The target is a bacterial DUF2513 domain-containing protein, possibly a single domain of it. The site is mostly helical, with loops and strands at its edges, and the binder is a 122-residue nanobody. Every structure and binding outcome here is computed, and none comes from an assay.

Target sequence: MGPIVITEINTAATLYRLGLLKYFNSNNLSIHITDICYNHKGSHDVLTLYNNKMLAKRMEEQGFLKVVELTEIQMKQVAKLYSEYKPKFVVKTISALVYAHEGNMKVISEDELLGDVARGELNLKVYNQEWFVDSLLQELVAMGVKIDSSQLKEMIQYF

Starting nanobody: QVQLQESGGGLVQAGGSLRLSCAASGNTFENKIMGWYRQAPGKEREFVAGIGPFGGTNYADSVKGRFTISRDNAKNTVYLQMNSLKPEDTAVYYCAVIPVLRGGGLELYAYWGQGTQVTVSS

The two are predicted to dock like this:
């Protein structure tokens, strides 16, 4: 599976907290986030944002997460699309779409409206966090990895 | 409609090799387990090999070291390279995709192909 683009640092933090990354390496699991999405504060309280960013940073240090800076050309595309889709989508979301579209990558977003528009109008593959967690669980099952029943039930509750 | 189409079966002498292919259509399965099962006459269908979306593999003990599973997500296709074939490997081989993990554990639902016959003569 190629690189997967996430739109929020809380997605990275969730993956880290699930404890699934120890079964993977940076060659078979690669997650990208635009610098705009990475630095976006969102609606979380200050402590939650700090903790999520700390976990995302650990994930980056382990080689699973890559923070990408958009080129000047890509930023012009962001500005163009923002003017077309505002106020439906914010700049961080559009930055992820531009990056993912150019690389033909999958995007993880909880915004259902974004998913419908991106798939229908931009021919982008947009999925939610549940789809991504399911992908990781499918891999573990394929490998015959034994997971604690309590841990598995907790992880399945995200579906 | 999901469709799984196996190919590459046939008759081969013991010690020989075959390569099975299975192309999936009607949906994309890039984040799902793909695998191979087999069923000999009068026996239950048994697991042979599986491969995850990120490339992790598992094999039945009876085929380890002789069979290799691989996948090509761009072609929505899974492969089984079968080397050092034995008469005991004679069976109908079924391609499978496991689209849903369900229950409180890892109970699996699968889509199945029609099967391809592999016959290994002494």
């Amino acid at each position: 599976m190629g690189p997967i683009v996430i739109t929020e640092i809380n997605t990275a933090a969730t993956l880290y907290r699930l404890g699934l990354l120890k079964y993977f390496n940076s060659n078979n699991l690669s997650i990208h986030i635009t610098d705009i999405c990475y630095n976006h504060k969102g609606s979380h309280d200050v402590l939650t944002l700090y903790n999520n960013k700390m976990l995302a940073k650990r994930m980056e240090e382990q080689g699973f997460l890559k923070v990408v800076e958009l080129t000047e050309i890509q930023m012009k595309q962001v500005a163009k699309l923002y003017s077309e889709y505002k106020p439906k989508f914010v700049v961080k979301t559009i930055s992820a779409l531009v990056y993912a579209h150019e690389g033909n990558m999958k995007v993880i977003s909880e915004d259902e409206l974004l998913g419908d528009v991106a798939r229908g109008e931009l021919n982008l593959k947009v999925y939610n966090q549940e789809w991504f967690v399911d992908s990781l669980l499918q891999e573990l099952v394929a490998m015959g990895v034994k997971i604690d029943s309590s841990q598995l039930k907790e992880m399945i509750q995200y579906f | 409609q999901v469709q799984l189409q196996e190919s590459g079966g046939g008759l081969v002498q013991a010690g020989g090799s075959l390569r099975l292919s299975c192309a999936a259509s009607g949906n994309t399965f890039e984040n799902k387990i793909m695998g191979w099962y087999r069923q000999a006459p009068g026996k239950e269908r048994e697991f042979v090999a599986g491969i995850g979306p990120f490339g992790g593999t598992n094999y039945a003990d009876s085929v380890k070291g002789r069979f290799t599973i691989s996948r090509d997500n761009a072609k929505n296709t899974v492969y089984l390279q079968m080397n050092s074939l034995k008469p005991e490997d004679t069976a109908v081989y079924y391609c499978a995709v496991i689209p849903v993990l369900r229950g409180g554990g890892l109970e699996l639902y699968a889509y199945w192909g029609q099967g391809t016959q592999v016959t290994v003569s002494s």

Numbering is sequential along each chain, not an antibody scheme. The nanobody's CDR1 and CDR2 loops start against the target helix bearing S135, Q138 and E139, with CDR3 reaching toward target L152. Each candidate changes the incumbent, the best design so far, which stays in place unless beaten.

## Candidate 1

M34→L + R102→P + A110→Y changes CDR1 and CDR3 residues with no steady target contact. This binder is predicted to be a far weaker hit than the incumbent. The new residues make no steady contact either, while binder N31 and I98 lose hydrogen bonds to target S135 and Q138. An indirect effect on loop shape is plausible.

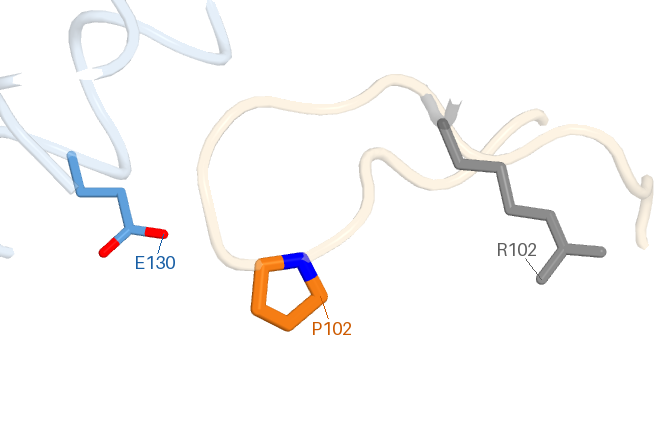
R102→P near target E130, with the old binder overlaid on the new pose; close-ups show old side chains gray, new ones orange and target residues blue. In every panel, a dashed line is a polar contact in that particular model; the text follows the consensus of the predictions, so the two can differ.

## Candidate 2

I51→Y + L106→A changes a CDR2 residue grazing target A142 and a CDR3 leucine resting on target L152. Of the two designs, the incumbent is by far the better predicted binder. The pose shifts, with Y51 still grazing A142 and A106 only brushing target V141. Losing the leucine's hydrophobic reach may contribute.

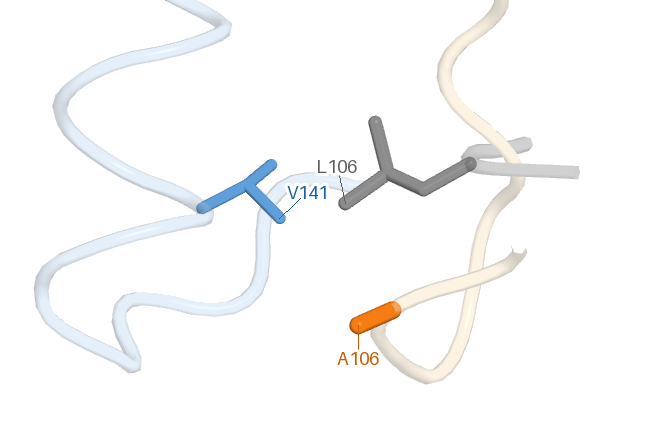
L106→A beside target V141, with the old binder overlaid on the new pose.

## Candidate 3

In I33→K + G50→D + L106→A, the old I33 covers target Q138, V141 and A142, G50 has no steady contact, and L106 meets target L152. The variant is modelled as a much worse binder, and no reliable pose emerges. Lysine probably suits the largely nonpolar patch poorly, though the other changes could also be responsible.

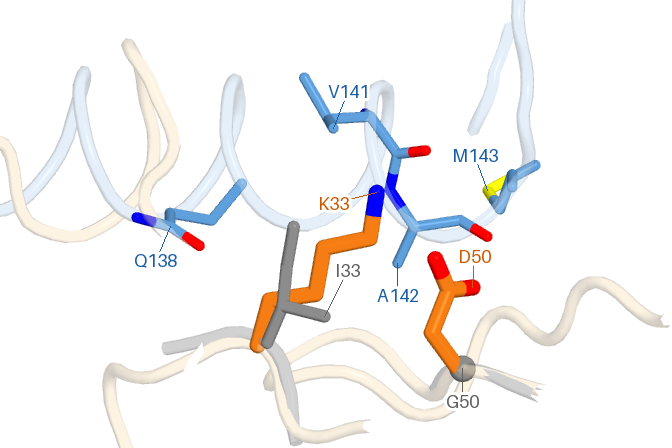
I33→K + G50→D on the earlier pose, with target Q138, V141, A142 and M143.

## Candidate 4

N31→S + F54→N replaces a CDR1 asparagine against target W131 and S135 and a CDR2 ring against target M1, L29, S135, L136 and E139. The predicted outcome is a large loss of binding, with no dependable placement. A small polar residue is unlikely to replace phenylalanine's broad packing, although S31 may share the blame.

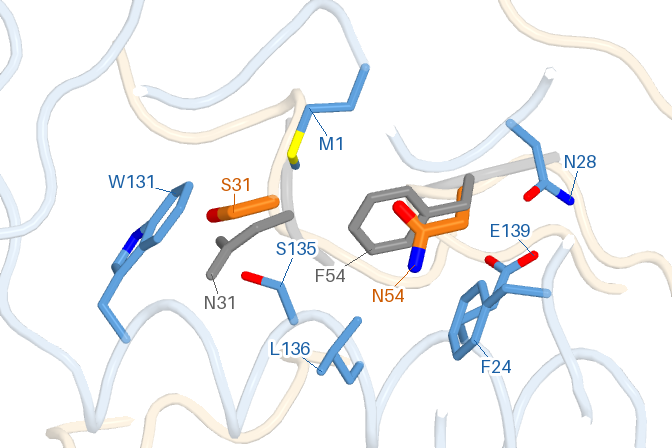
N31→S + F54→N on the earlier pose, with target residues including M1, W131, L136 and E139.

## Candidate 5

P53→A + N58→F + L106→N changes a proline nestled against target S135, Q138 and E139, an asparagine skimming target A142 to G144, and the leucine on target L152. The computed hit is far weaker than the incumbent, and its pose is uncertain. Alanine may loosen CDR2, and asparagine removes a hydrophobic contact, but neither effect is isolated.

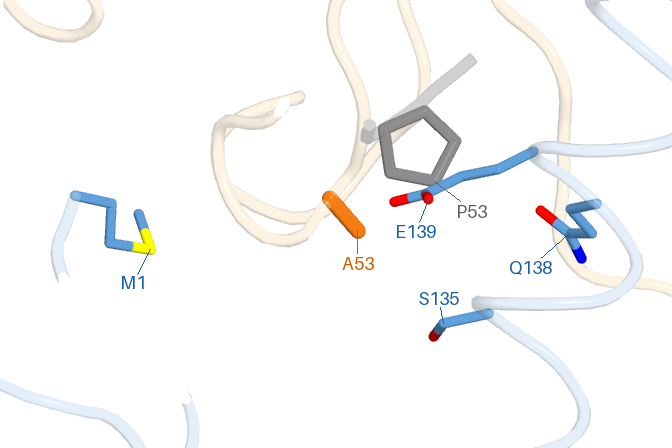
P53→A with target M1, S135, Q138 and E139.

## Candidate 6

E30→L + L101→K changes a CDR1 glutamate salt-bridged to target K106 and K125, and a CDR3 leucine lying on target L137, Q138 and V141. Between incumbent and variant, predicted binding strongly favors the incumbent. L30 rests on target Y127 instead, and K101 finds no steady partner. Both changes probably mismatch their surroundings, removing charge beside lysines and adding it beside hydrophobic residues.

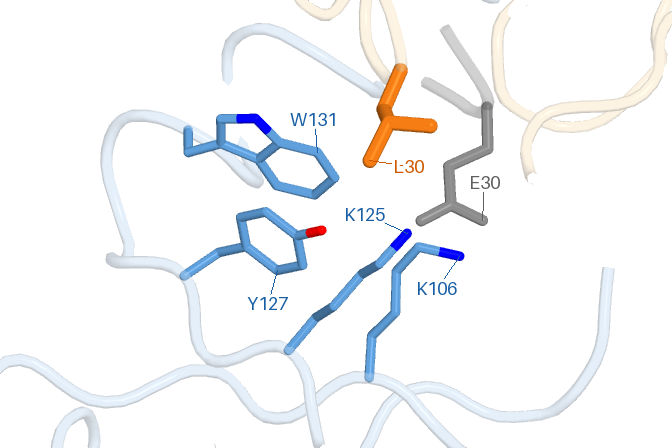
E30→L with target K106, K125, Y127 and W131.

## Candidate 7

P99→E + L106→W changes a CDR3 proline brushing target Q138 and the leucine on target L152. The variant is expected to bind worse than the incumbent. E99 still only brushes Q138, while W106 spreads over target L137, L152 and I156. However, binder K32 loses its salt bridge to target D134, and N31 and I33 lose hydrogen bonds. The extra packing may come at the expense of fit elsewhere.

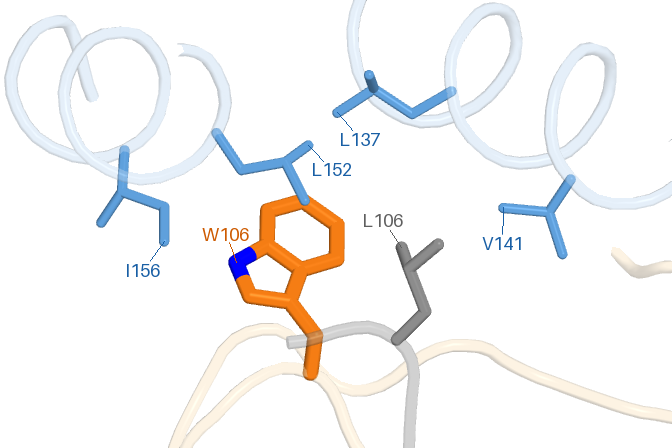
L106→W with target L137, V141, L152 and I156.

## Candidate 8

In K32→A + G52→L + G104→R, the old K32 pairs with target D134, G52 lies just against target E139 and A142, and G104 skims target I156. The modelled result is a steep loss of binding, without a trustworthy pose. Leucine may crowd the helix where glycine fitted, and alanine cannot keep the salt bridge.

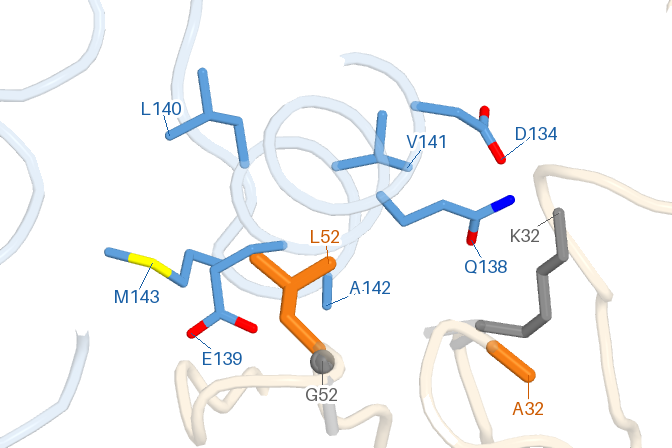
G52→L + K32→A on the earlier pose, with target residues including D134, E139 and A142.

## Candidate 9

N31→L + L101→H + G105→W replaces the asparagine on target W131 and S135, the leucine on target L137, Q138 and V141, and a glycine grazing target I156. This is a much weaker predicted hit, with no convincing pose. Added polarity at 101 or bulk at 105 could disturb CDR3, and L31 may also contribute.

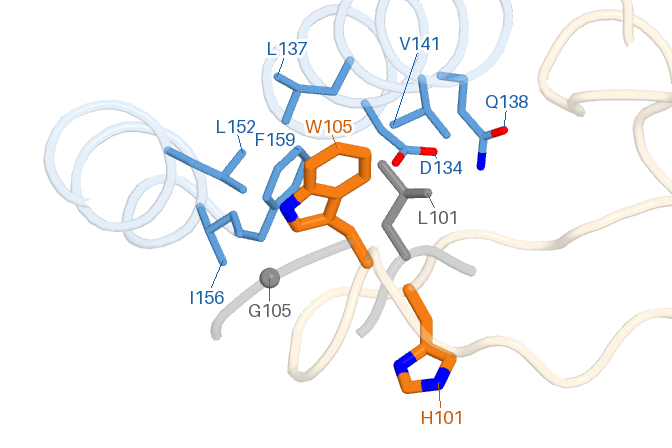
G105→W + L101→H on the earlier pose, with target residues including L137, V141 and I156.

## Candidate 10

K32→L + P53→S changes the partner of target D134 and the proline against target S135, Q138 and E139. Of the pair, the incumbent is predicted to bind far better. The variant cannot be placed reliably. As in candidate 5, losing proline may relax the CDR2 turn, here alongside the loss of a charge pair.

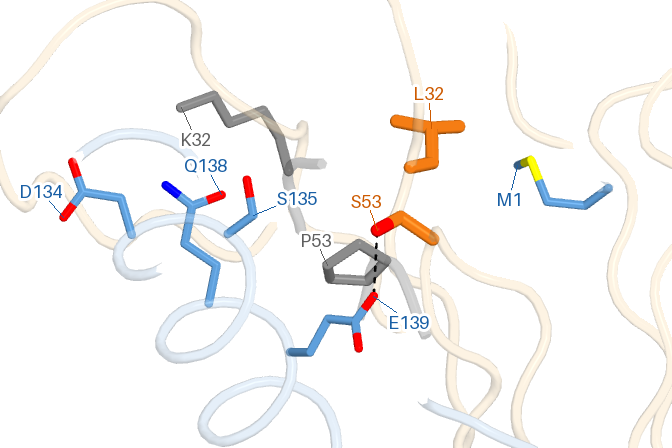
P53→S + K32→L with target M1, D134, S135, Q138 and E139.

## Candidate 11

P99→V + Y109→K changes a CDR3 proline brushing target Q138 and a tyrosine with no steady contact. The variant is a better predicted binder and becomes the incumbent, carrying both changes forward. Neither new residue holds a steady contact, but binder F54 gains target W131 and F132, and binder V100 gains target V141. Binder N31, I33 and P53 lose hydrogen bonds. The loops may settle differently, though similar shifts in candidate 7 mean these contacts alone do not explain the gain.

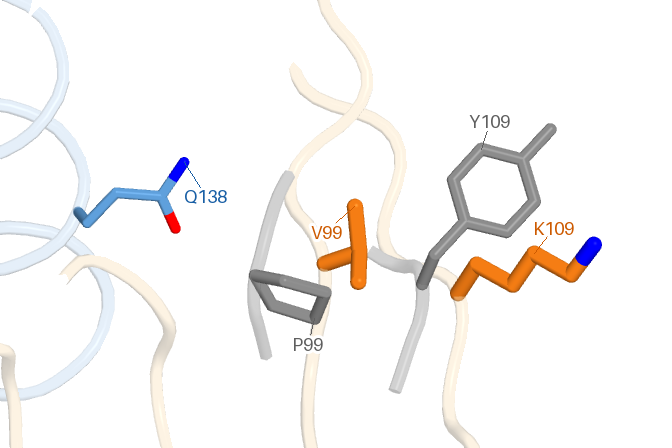
P99→V + Y109→K with target Q138.

## Candidate 12

In F29→V + R102→Y + G104→R, neither F29 nor G104 has a steady contact, while R102 now forms a salt bridge with target D134 and rests on target F159. The computed outcome is a gain in binding, and all three changes enter the incumbent. Y102 hydrogen-bonds to D134 and packs against it and target L137, I156 and F159. V29 stays clear, R104 only grazes I156, and binder L106 leaves L137. Tyrosine is the likeliest contributor, offering a ring to the hydrophobic patch and a hydroxyl to the acid, but it is not tested alone.

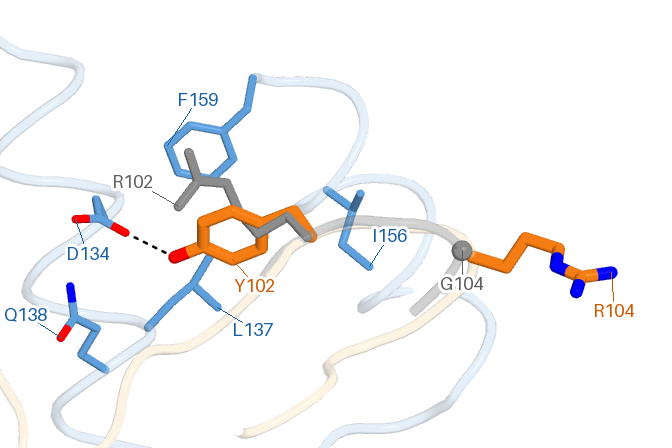
R102→Y + G104→R with target D134, L137, Q138, I156 and F159.

## Candidate 13

Y102→P + E107→S replaces the tyrosine spanning target D134, L137, I156 and F159, and a CDR3 glutamate without steady contact. The predicted hit is far weaker than the incumbent and has no reliable pose. Proline offers neither an aromatic face nor a hydroxyl and restricts the backbone, making it the likelier cause.

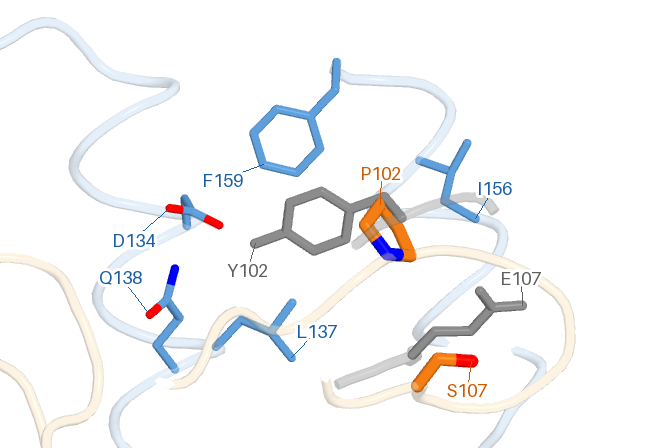
Y102→P + E107→S with target D134, L137, Q138, I156 and F159.

## Candidate 14

G52→P + G103→S changes glycines in light contact, the first with target E139 and A142, the second with target I156. The incumbent is much the better of the two in predicted binding, and the variant's placement is unresolved. Together with candidate 8, this suggests that position 52 needs glycine's small size or flexibility, although neither candidate isolates it.

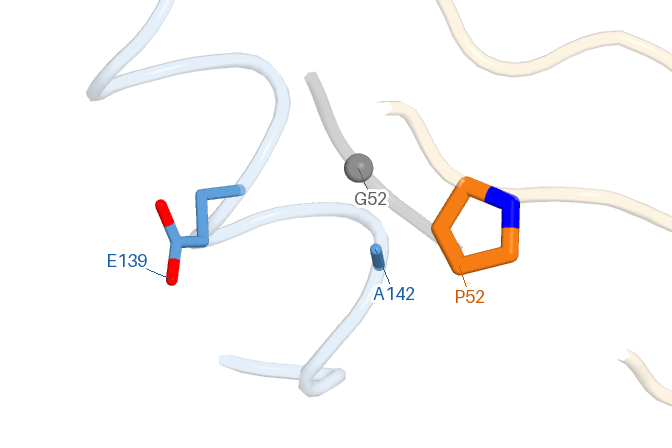
G52→P with target E139 and A142.

## Candidate 15

In N31→L + G103→D + L106→A, the old N31 rests on target W131, G103 skims target I156, and L106 covers target L152 and I156. The variant is modelled to bind far worse. L31 and D103 have no steady contacts, and A106 only brushes L152. Shortening 106 and putting a charge near I156 probably both weaken the hydrophobic fit.

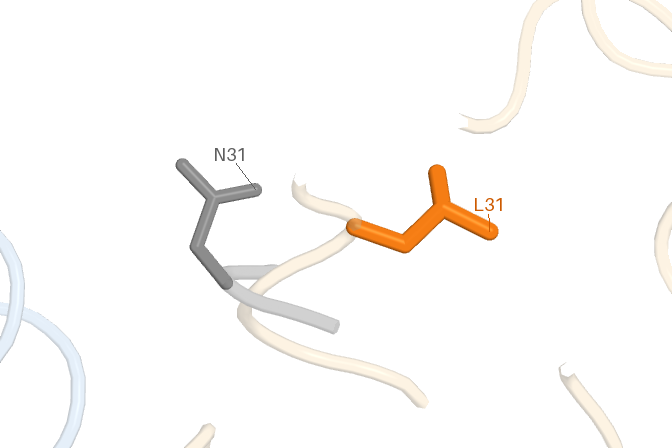
N31→L with the old binder overlaid on the new pose and no target residue close enough to draw.

## Candidate 16

N31→L + Y102→H changes the asparagine on target W131 and the tyrosine across target D134, L137, I156 and F159. The expected outcome is a large loss of binding. L31 packs on target Y127 and W131, while H102 keeps the D134 hydrogen bond, I156 and F159 but no longer packs on D134 or L137. Binder F54 loses W131 and binder L108 leaves target V141. Histidine may underfill the patch, though L31, present only in poorer candidates, is also suspect.

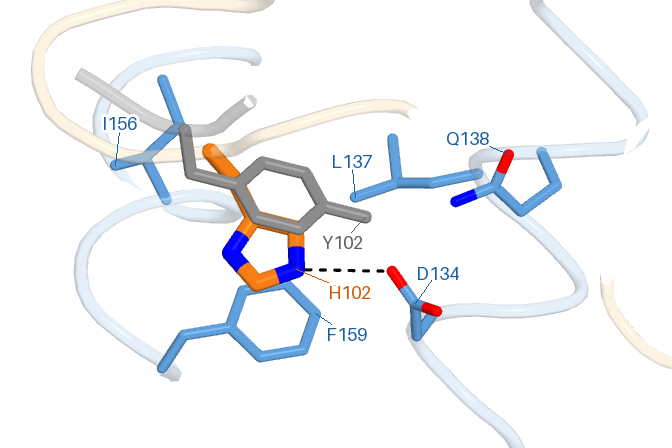
Y102→H with target D134, L137, Q138, I156 and F159.

## The resulting design

The best design is candidate 12, which carries F29→V + P99→V + R102→Y + G104→R + Y109→K. It is predicted to bind far better than the start, with a confidently modelled interface.

Final nanobody: QVQLQESGGGLVQAGGSLRLSCAASGNTVENKIMGWYRQAPGKEREFVAGIGPFGGTNYADSVKGRFTISRDNAKNTVYLQMNSLKPEDTAVYYCAVIVVLYGRGLELKAYWGQGTQVTVSS

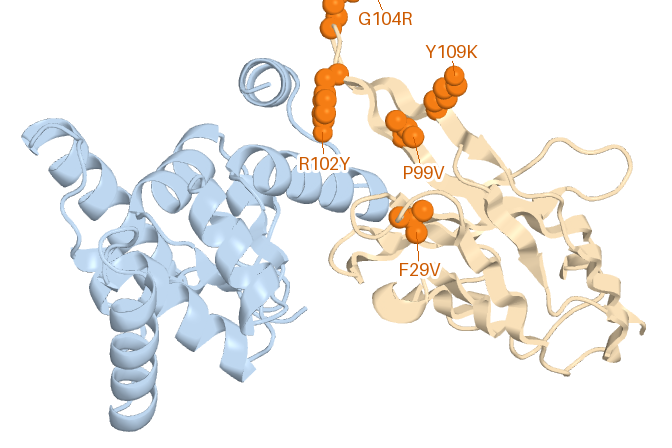
The whole final complex, with the target pale blue, the binder pale orange and side chains that differ from the start as orange spheres.

## What the target wants

The predictions favor hydrophobic cover of the target helix, with polar partners around it. In CDR2, that means a large aromatic at 54 against target M1, I4, W131, F132 and L136, proline at 53, glycine at 52, and the backbone of 54 to 56 hydrogen-bonding to target E139. In CDR1, they favor an acid at 30 for target K106 and K125, asparagine at 31 on target W131, and isoleucine at 33 over target V141 and A142. In CDR3, they favor tyrosine at 102, joining target D134 to the L137, I156 and F159 patch, leucine at 106 on target L152 and I156, and aliphatic residues at 100 and 108 on V141.

The predictions disfavor added charge or polarity at 33, 54 and 101, removing the lysine at 32, bulk at 52, proline at 102, and small or polar residues at 106. Every candidate combines changes, so these preferences for individual positions remain inferences.